Q: The target is a bacterial YHS domain-containing protein: MAFVQGPEIWLNQLGVSVPCVVKTDRPAMLDEAHRVFINYETYYLADAEALATFRAAPWRFTGKVTDPVSNVRFEPDGDSPRRTHKGRLFYFATAEHAETFAREPGAYATPVVPYAGRM

The starting design is a 64-residue minibinder: SIEDKIKSYEEAAEYMVEGLKEHAEYAGLNRAPTIVLNFLENPEKYDIKEVVREFQEALEEAKQ

Predicted structure:
């Protein structure tokens, strides 16, 4: 079994459908053009309108995300500190965590395997 | 519990993939699909019992 480059390729091959995170009564388009990465999560949107709505204020739709520095689940808001790394947005619970990330983003941008003795 | 009864990588993968299909109605199942995809990429990195539990928690969180 080989990991494909986009998560949506796997979801499509497995026959898994997910709802649009903005237009929740519709299925999302599972392709790169409708995909957004936030804090180790992948969100898919139904169309260009939903994508624009999501990008304007992602925190309104993501629910809880994982702070990349502390690994704590939290709900972002409009004041949450944030950084972009390689085109991907990350929210943080505190400004200190955002600064920690900024010093070495590569160390935090990929999740630690969360199940190896941490759970 | 179901995580105690799942003993192999194949059983875990099947359980989680079927769970995604069964609960496709939930908005924001983003953590649950990510858990499944990461597991399928390299299942040996994970404790089967723990990854299944985390998947179940992700589904419960998505219901909120």
């Amino acid at each position: 079994m080989a990991f494909v480059q986009g998560p949506e390729i796997w979801l499509n091959q497995l026959g898994v459908s997910v709802p649009c995170v903005v237009k929740t009564d519709r299925p999302a388009m599972l392709d790169e053009a409708h995909r957004v990465f936030i804090n180790y999560e992948t969100y898919y949107l139904a169309d260009a309108e939903a994508l624009a709505t999501f990008r304007a204020a992602p925190w309104r739709f993501t629910g809880k995300v994982t702070d990349p520095v502390s690994n704590v689940r939290f709900e972002p808001d409009g004041d949450s500190p944030r950084r972009t790394h390689k085109g991907r947005l990350f929210y943080f619970a505190t400004a200190e965590h955002a600064e920690t990330f900024a010093r070495e983003p590569g160390a935090y941008a990929t999740p630690v395997v969360p199940y190896a003795g941490r759970m | 519990s179901i995580e105690d009864k799942i003993k192999s990588y194949e059983e875990a993968a099947e359980y989680m993939v079927e769970g995604l299909k069964e609960h496709a109605e939930y908005a924001g199942l983003n953590r649950a699909p990510t858990i499944v995809l990461n597991f399928l990429e390299n299942p040996e990195k994970y404790d089967i019992k723990e990854v299944v539990r985390e998947f179940q928690e992700a589904l419960e969180e998505a219901k909120q």

A: Every structure and change in binding discussed here is a computed prediction, not an experimental observation.

Q: The first round swaps L29Y+N38K, both in the binder's second helix. What do the old residues touch?

A: The starting design, our first parent, has no reliable placement on the target, so no contacts can be assigned. The variant ranks lower and is dropped. It has no dependable pose either, leaving the decline unexplained.

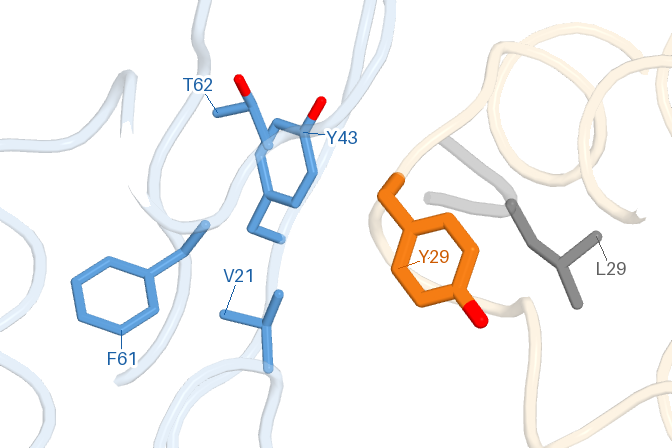
L29Y near target V21, Y43, F61 and T62, with the old binder laid onto the new pose, the old side chain gray, the new one orange and target residues blue. In every panel, a dashed line is a polar contact in that particular model; the text goes by what most predictions agree on, which may be fewer bonds.

Q: What about N30Y+R31Y, neighbors in that helix?

A: Neither old residue has a known partner. The prediction is about level, so the parent stays. Trading polar side chains for aromatic rings leaves the docking unresolved.

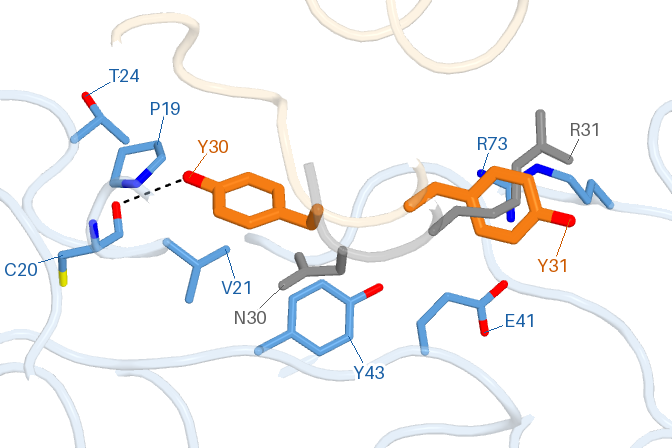
N30Y+R31Y with target P19, V21, E41, Y43 and R73.

Q: And K21I+A24I, in the first helix and the following loop?

A: Their original contacts are likewise unknown. This one comes out behind in the prediction. The isoleucines add hydrophobic surface without settling the binder anywhere.

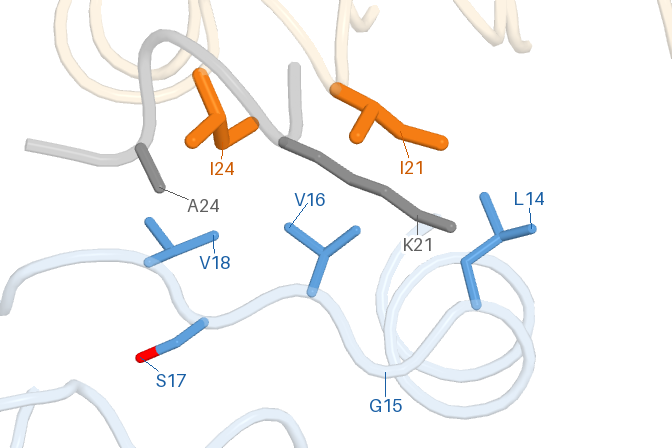
K21I+A24I beside target L14 through V18.

Q: How does L40K+E57G fare, in the second and third helices?

A: Starting from unassigned contacts, it is a poorer predicted binder, still without a credible pose. Losing a leucine's nonpolar surface could matter, as could glycine's tendency to loosen helices.

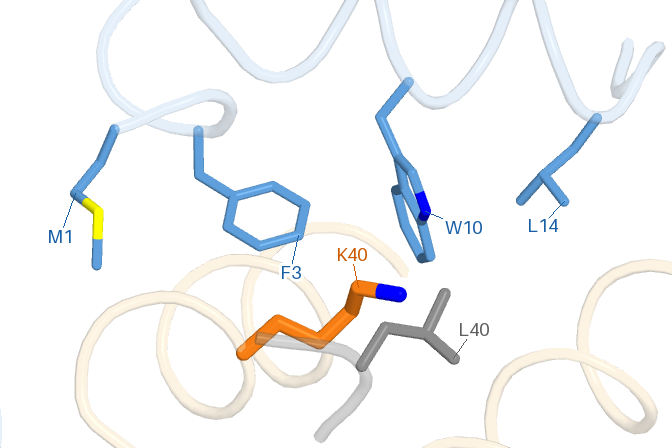
L40K with target M1, F3, W10 and L14.

Q: What does R31K+Y46I do, in the second helix and the loop beyond?

A: Neither old side chain can be placed against the target. The pair ranks lower. Lysine keeps the positive charge and isoleucine removes a ring, but with docking uncertain, the cause is unclear.

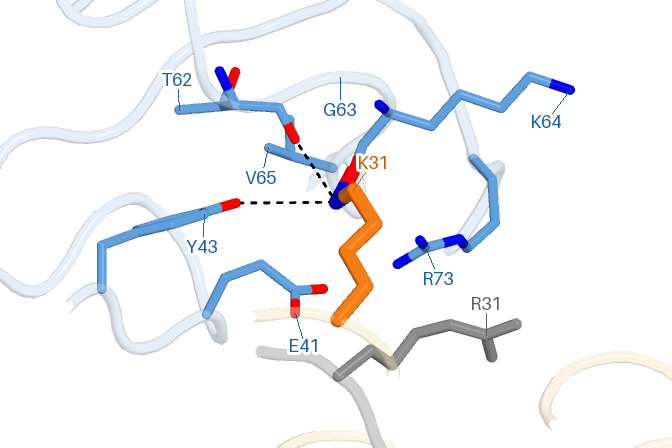
R31K with target E41, Y43, K64 and R73.

Q: And K21Y+E61M, in the first and third helices?

A: These charged residues have no established partners. Replacing them gives a poorer predicted binder, with no trustworthy interface to show why.

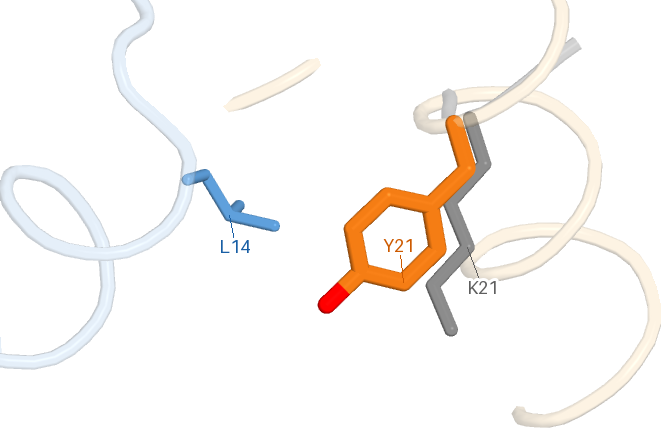
K21Y near target L14, with the old binder laid onto the new pose.

Q: What happens with R31A+E57D, in the second and third helices?

A: The old contacts are again undefined, and the variant comes out behind in the prediction. Its position stays uncertain. Aspartate suits helices less well than glutamate, which may contribute.

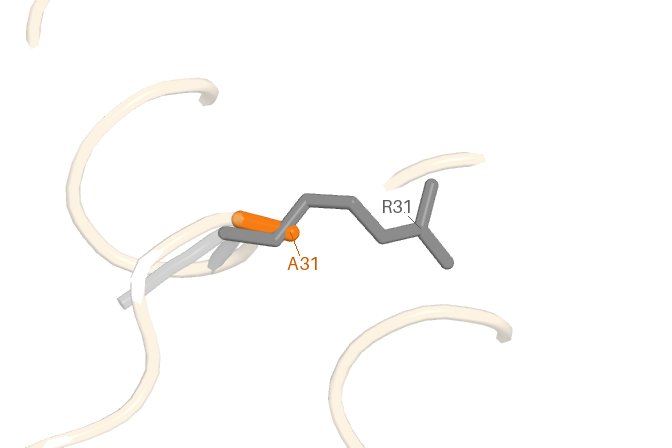
R31A, with the old binder laid onto the new pose and no target residue close enough to draw.

Q: How about E25K+N30S, in the first loop and second helix?

A: Neither old residue has an identifiable partner. The design ranks lower and is set aside. Reversing a charge and shortening a polar side chain produces no convincing pose.

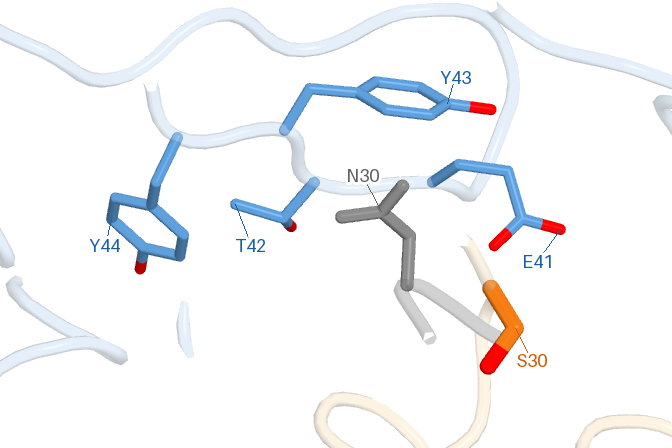
E25K+N30S, showing the swap at 30 beside target E41 through Y44.

Q: And N30A+P33L, both in the second helix?

A: The asparagine and proline have no assignable contacts. This variant comes out far ahead in the prediction and becomes the parent. It now has a credible pose, with binder A30 against target Y43 and binder L33 against target Y44.

Both new side chains offer nonpolar surface to the tyrosine rings. Removing proline also restores a backbone hydrogen-bond donor, and alanine favors helices, so the helix may be steadier. The two swaps' contributions cannot be separated.

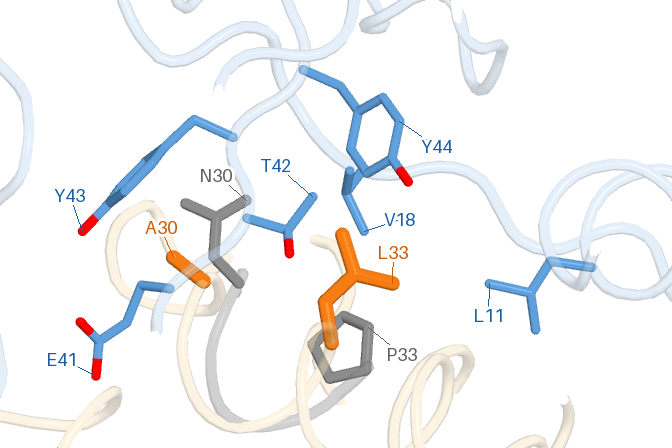
N30A+P33L with target L11, V18, Y43 and Y44.

Q: What does T34H+E54Y do, in the second and third helices?

A: Binder T34 rests on target E41 and hydrogen-bonds to the backbone of target T42, while binder E54 grazes target P114. The variant ranks lower, so the parent stays.

The histidine meets target F37, Y40 and E41 and hydrogen-bonds to T42; the tyrosine meets target V113 and P114. Binder A30 and R31 gain contact with target E41, and A30 forms a backbone hydrogen bond with target T42. However, binder L37 loses target L11 and Y44. The larger side chains may shift the helix, sacrificing valuable hydrophobic packing.

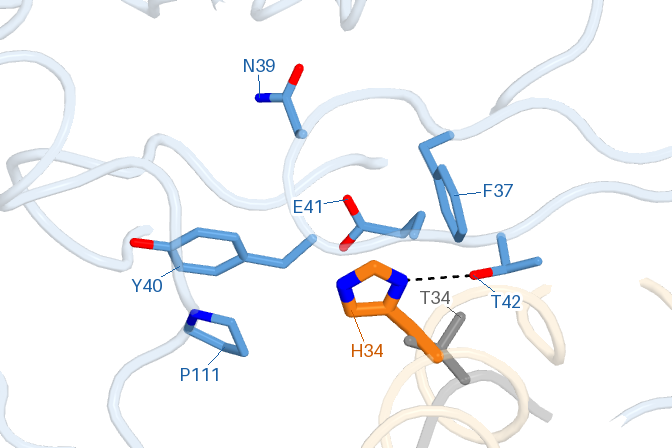
T34H with target F37, Y40, E41 and T42.

Q: And A27I+E44W, in the loops flanking the second helix?

A: Neither old residue touches the target consistently. The result is a better predicted binder and the new parent. Binder I27 reaches target P19 and T24, and binder L29 gains contact with target V18.

Isoleucine plausibly covers nonpolar surface that alanine cannot reach. Binder W44 makes no lasting contact, but an indirect contribution cannot be excluded.

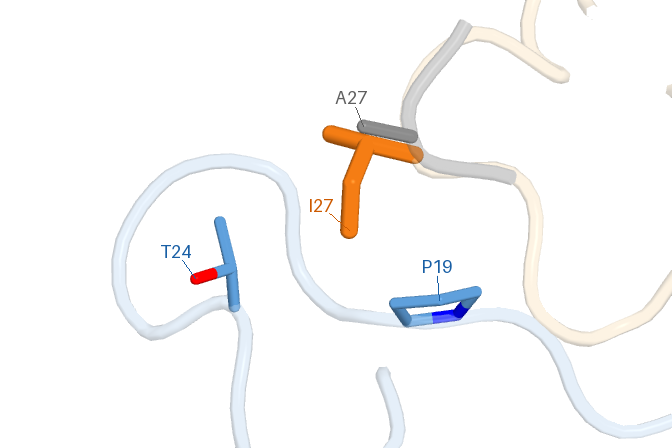
A27I with target P19 and T24.

Q: What about L20N+P43Y, in the first helix and second loop?

A: Binder L20 lies against target V16, and binder P43 against target F3. The variant ranks far lower, and the reliable pose is gone. Asparagine is a poor match for valine, while replacing proline may reshape the loop. Either could be responsible.

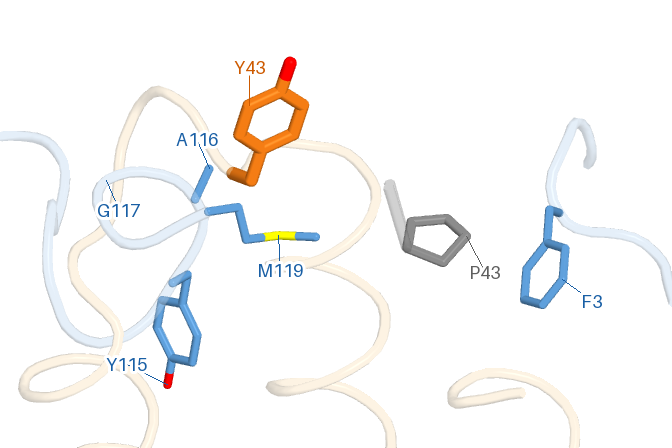
P43Y near target F3, Y115 and M119, with the variant laid onto the parent's pose.

Q: How does A30N+L37Q fare, in the second helix?

A: Binder A30 touches target Y43, and binder L37 nestles among target P7, E8, L11, T42 and Y44. The pair comes out behind in the prediction.

The asparagine keeps Y43 and hydrogen-bonds to the target's T42 backbone. The glutamine retains P7 and L11 and hydrogen-bonds to T42 and Y44. Elsewhere, binder R31 gains target E41 and binder L33 gains target L11, but binder K21 loses target V16 and binder L40 loses target L11. Burying amides costs them their water contacts, which the new bonds may not repay.

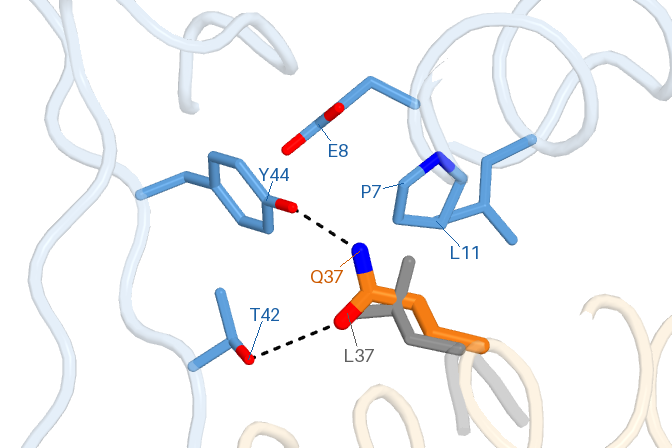
L37Q with target P7, E8, L11, T42 and Y44.

Q: And I27G+G28K, in the first loop?

A: Binder I27 covers target P19 and T24, while binder G28 has no regular partner. This is a poorer predicted binder. The new glycine only brushes target V21, the lysine meets target G63, and binder E41 gains target P7. These contacts probably fail to replace isoleucine's packing, though moving the glycine could also strain the loop.

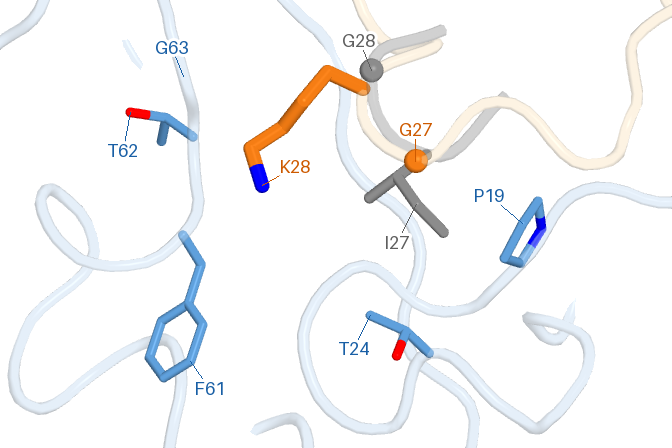
I27G+G28K with target P19, T24 and G63.

Q: What happens with A30N+L33V, in the second helix?

A: Binder A30 and L33 sit against target Y43 and Y44, respectively. The design ranks lower. Asparagine keeps Y43 and hydrogen-bonds to it and target E41, while valine only skims target L11, V18 and Y44. Binder R31 gains target E41, but binder L40 loses target L11. Valine may be too short here, and both replacements are weaker helix formers.

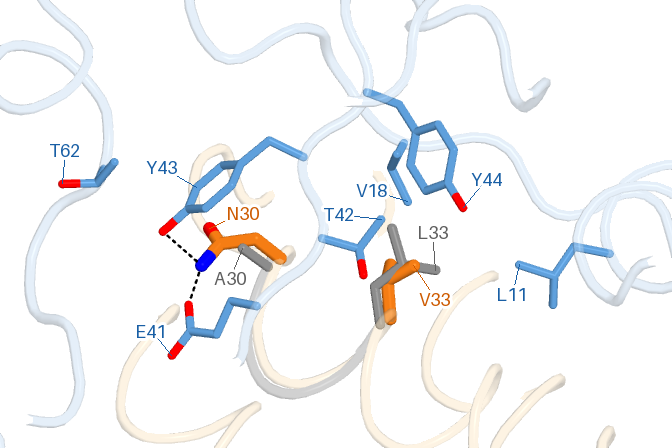
A30N+L33V with target L11, V18, E41, Y43 and Y44.

Q: And A30N+E41A, in the same binder helix?

A: Binder A30 touches target Y43, and binder E41 lightly touches target F3 and P7. The variant comes out behind in the prediction, so the parent stays.

Asparagine again lies against target Y43 and hydrogen-bonds to it and target E41, which binder R31 also reaches. The new alanine just grazes target P7. Restoring N30 accompanies a decline each time, suggesting that alanine fits better, though that swap never appears alone.

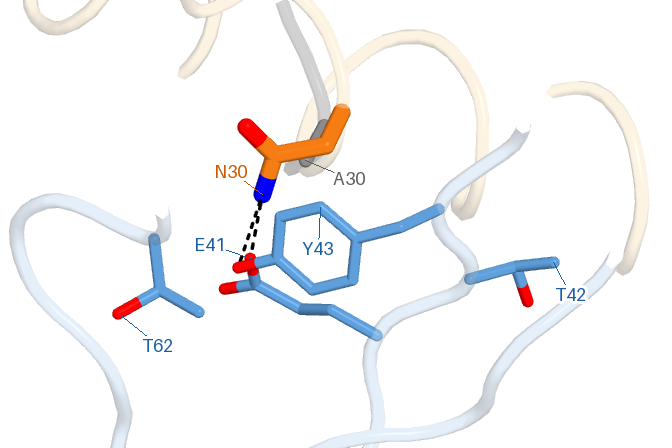
A30N with target E41, T42, Y43 and T62.

Q: Which design is best overall?

A: The one carrying A27I+N30A+P33L+E44W, which ranks far higher than the start and has a confidently predicted interface: SIEDKIKSYEEAAEYMVEGLKEHAEYIGLARALTIVLNFLENPWKYDIKEVVREFQEALEEAKQ

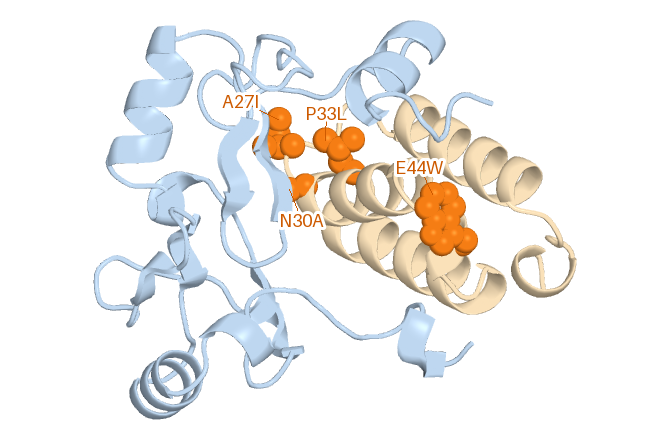
The final complex, with the target pale blue, the binder pale orange and side chains differing from the start as orange spheres.

Q: What does this target want from a binder?

A: The predictions favor a largely nonpolar face on the second helix: small alanine at 30 against target Y43, leucine at 33 against Y44, and leucines at 37 and 40 around target L11, with 40 also reaching F3 and W10. Compact, polar binder T34 supplies a hydrogen bond to the target's T42 backbone.

Around that center, they favor hydrophobic binder residues: I27 on target P19 and T24, L29 on V18, L20 on V16, V17 on L14 and P43 on F3. Binder K21 hydrogen-bonds to the target's L14 backbone. In the third helix, binder E50 and E54 touch target P114, and binder E61 forms a salt bridge with target R73. Binder R31 also lies against that arginine, a possible source of repulsion.

The paired swaps argue tentatively against amides at binder 20, 30 and 37, proline or valine at 33, glycine at 27, and larger rings at 34, 43 and 54. Above all, the predictions favor preserving hydrophobic packing over adding hydrogen bonds at its expense.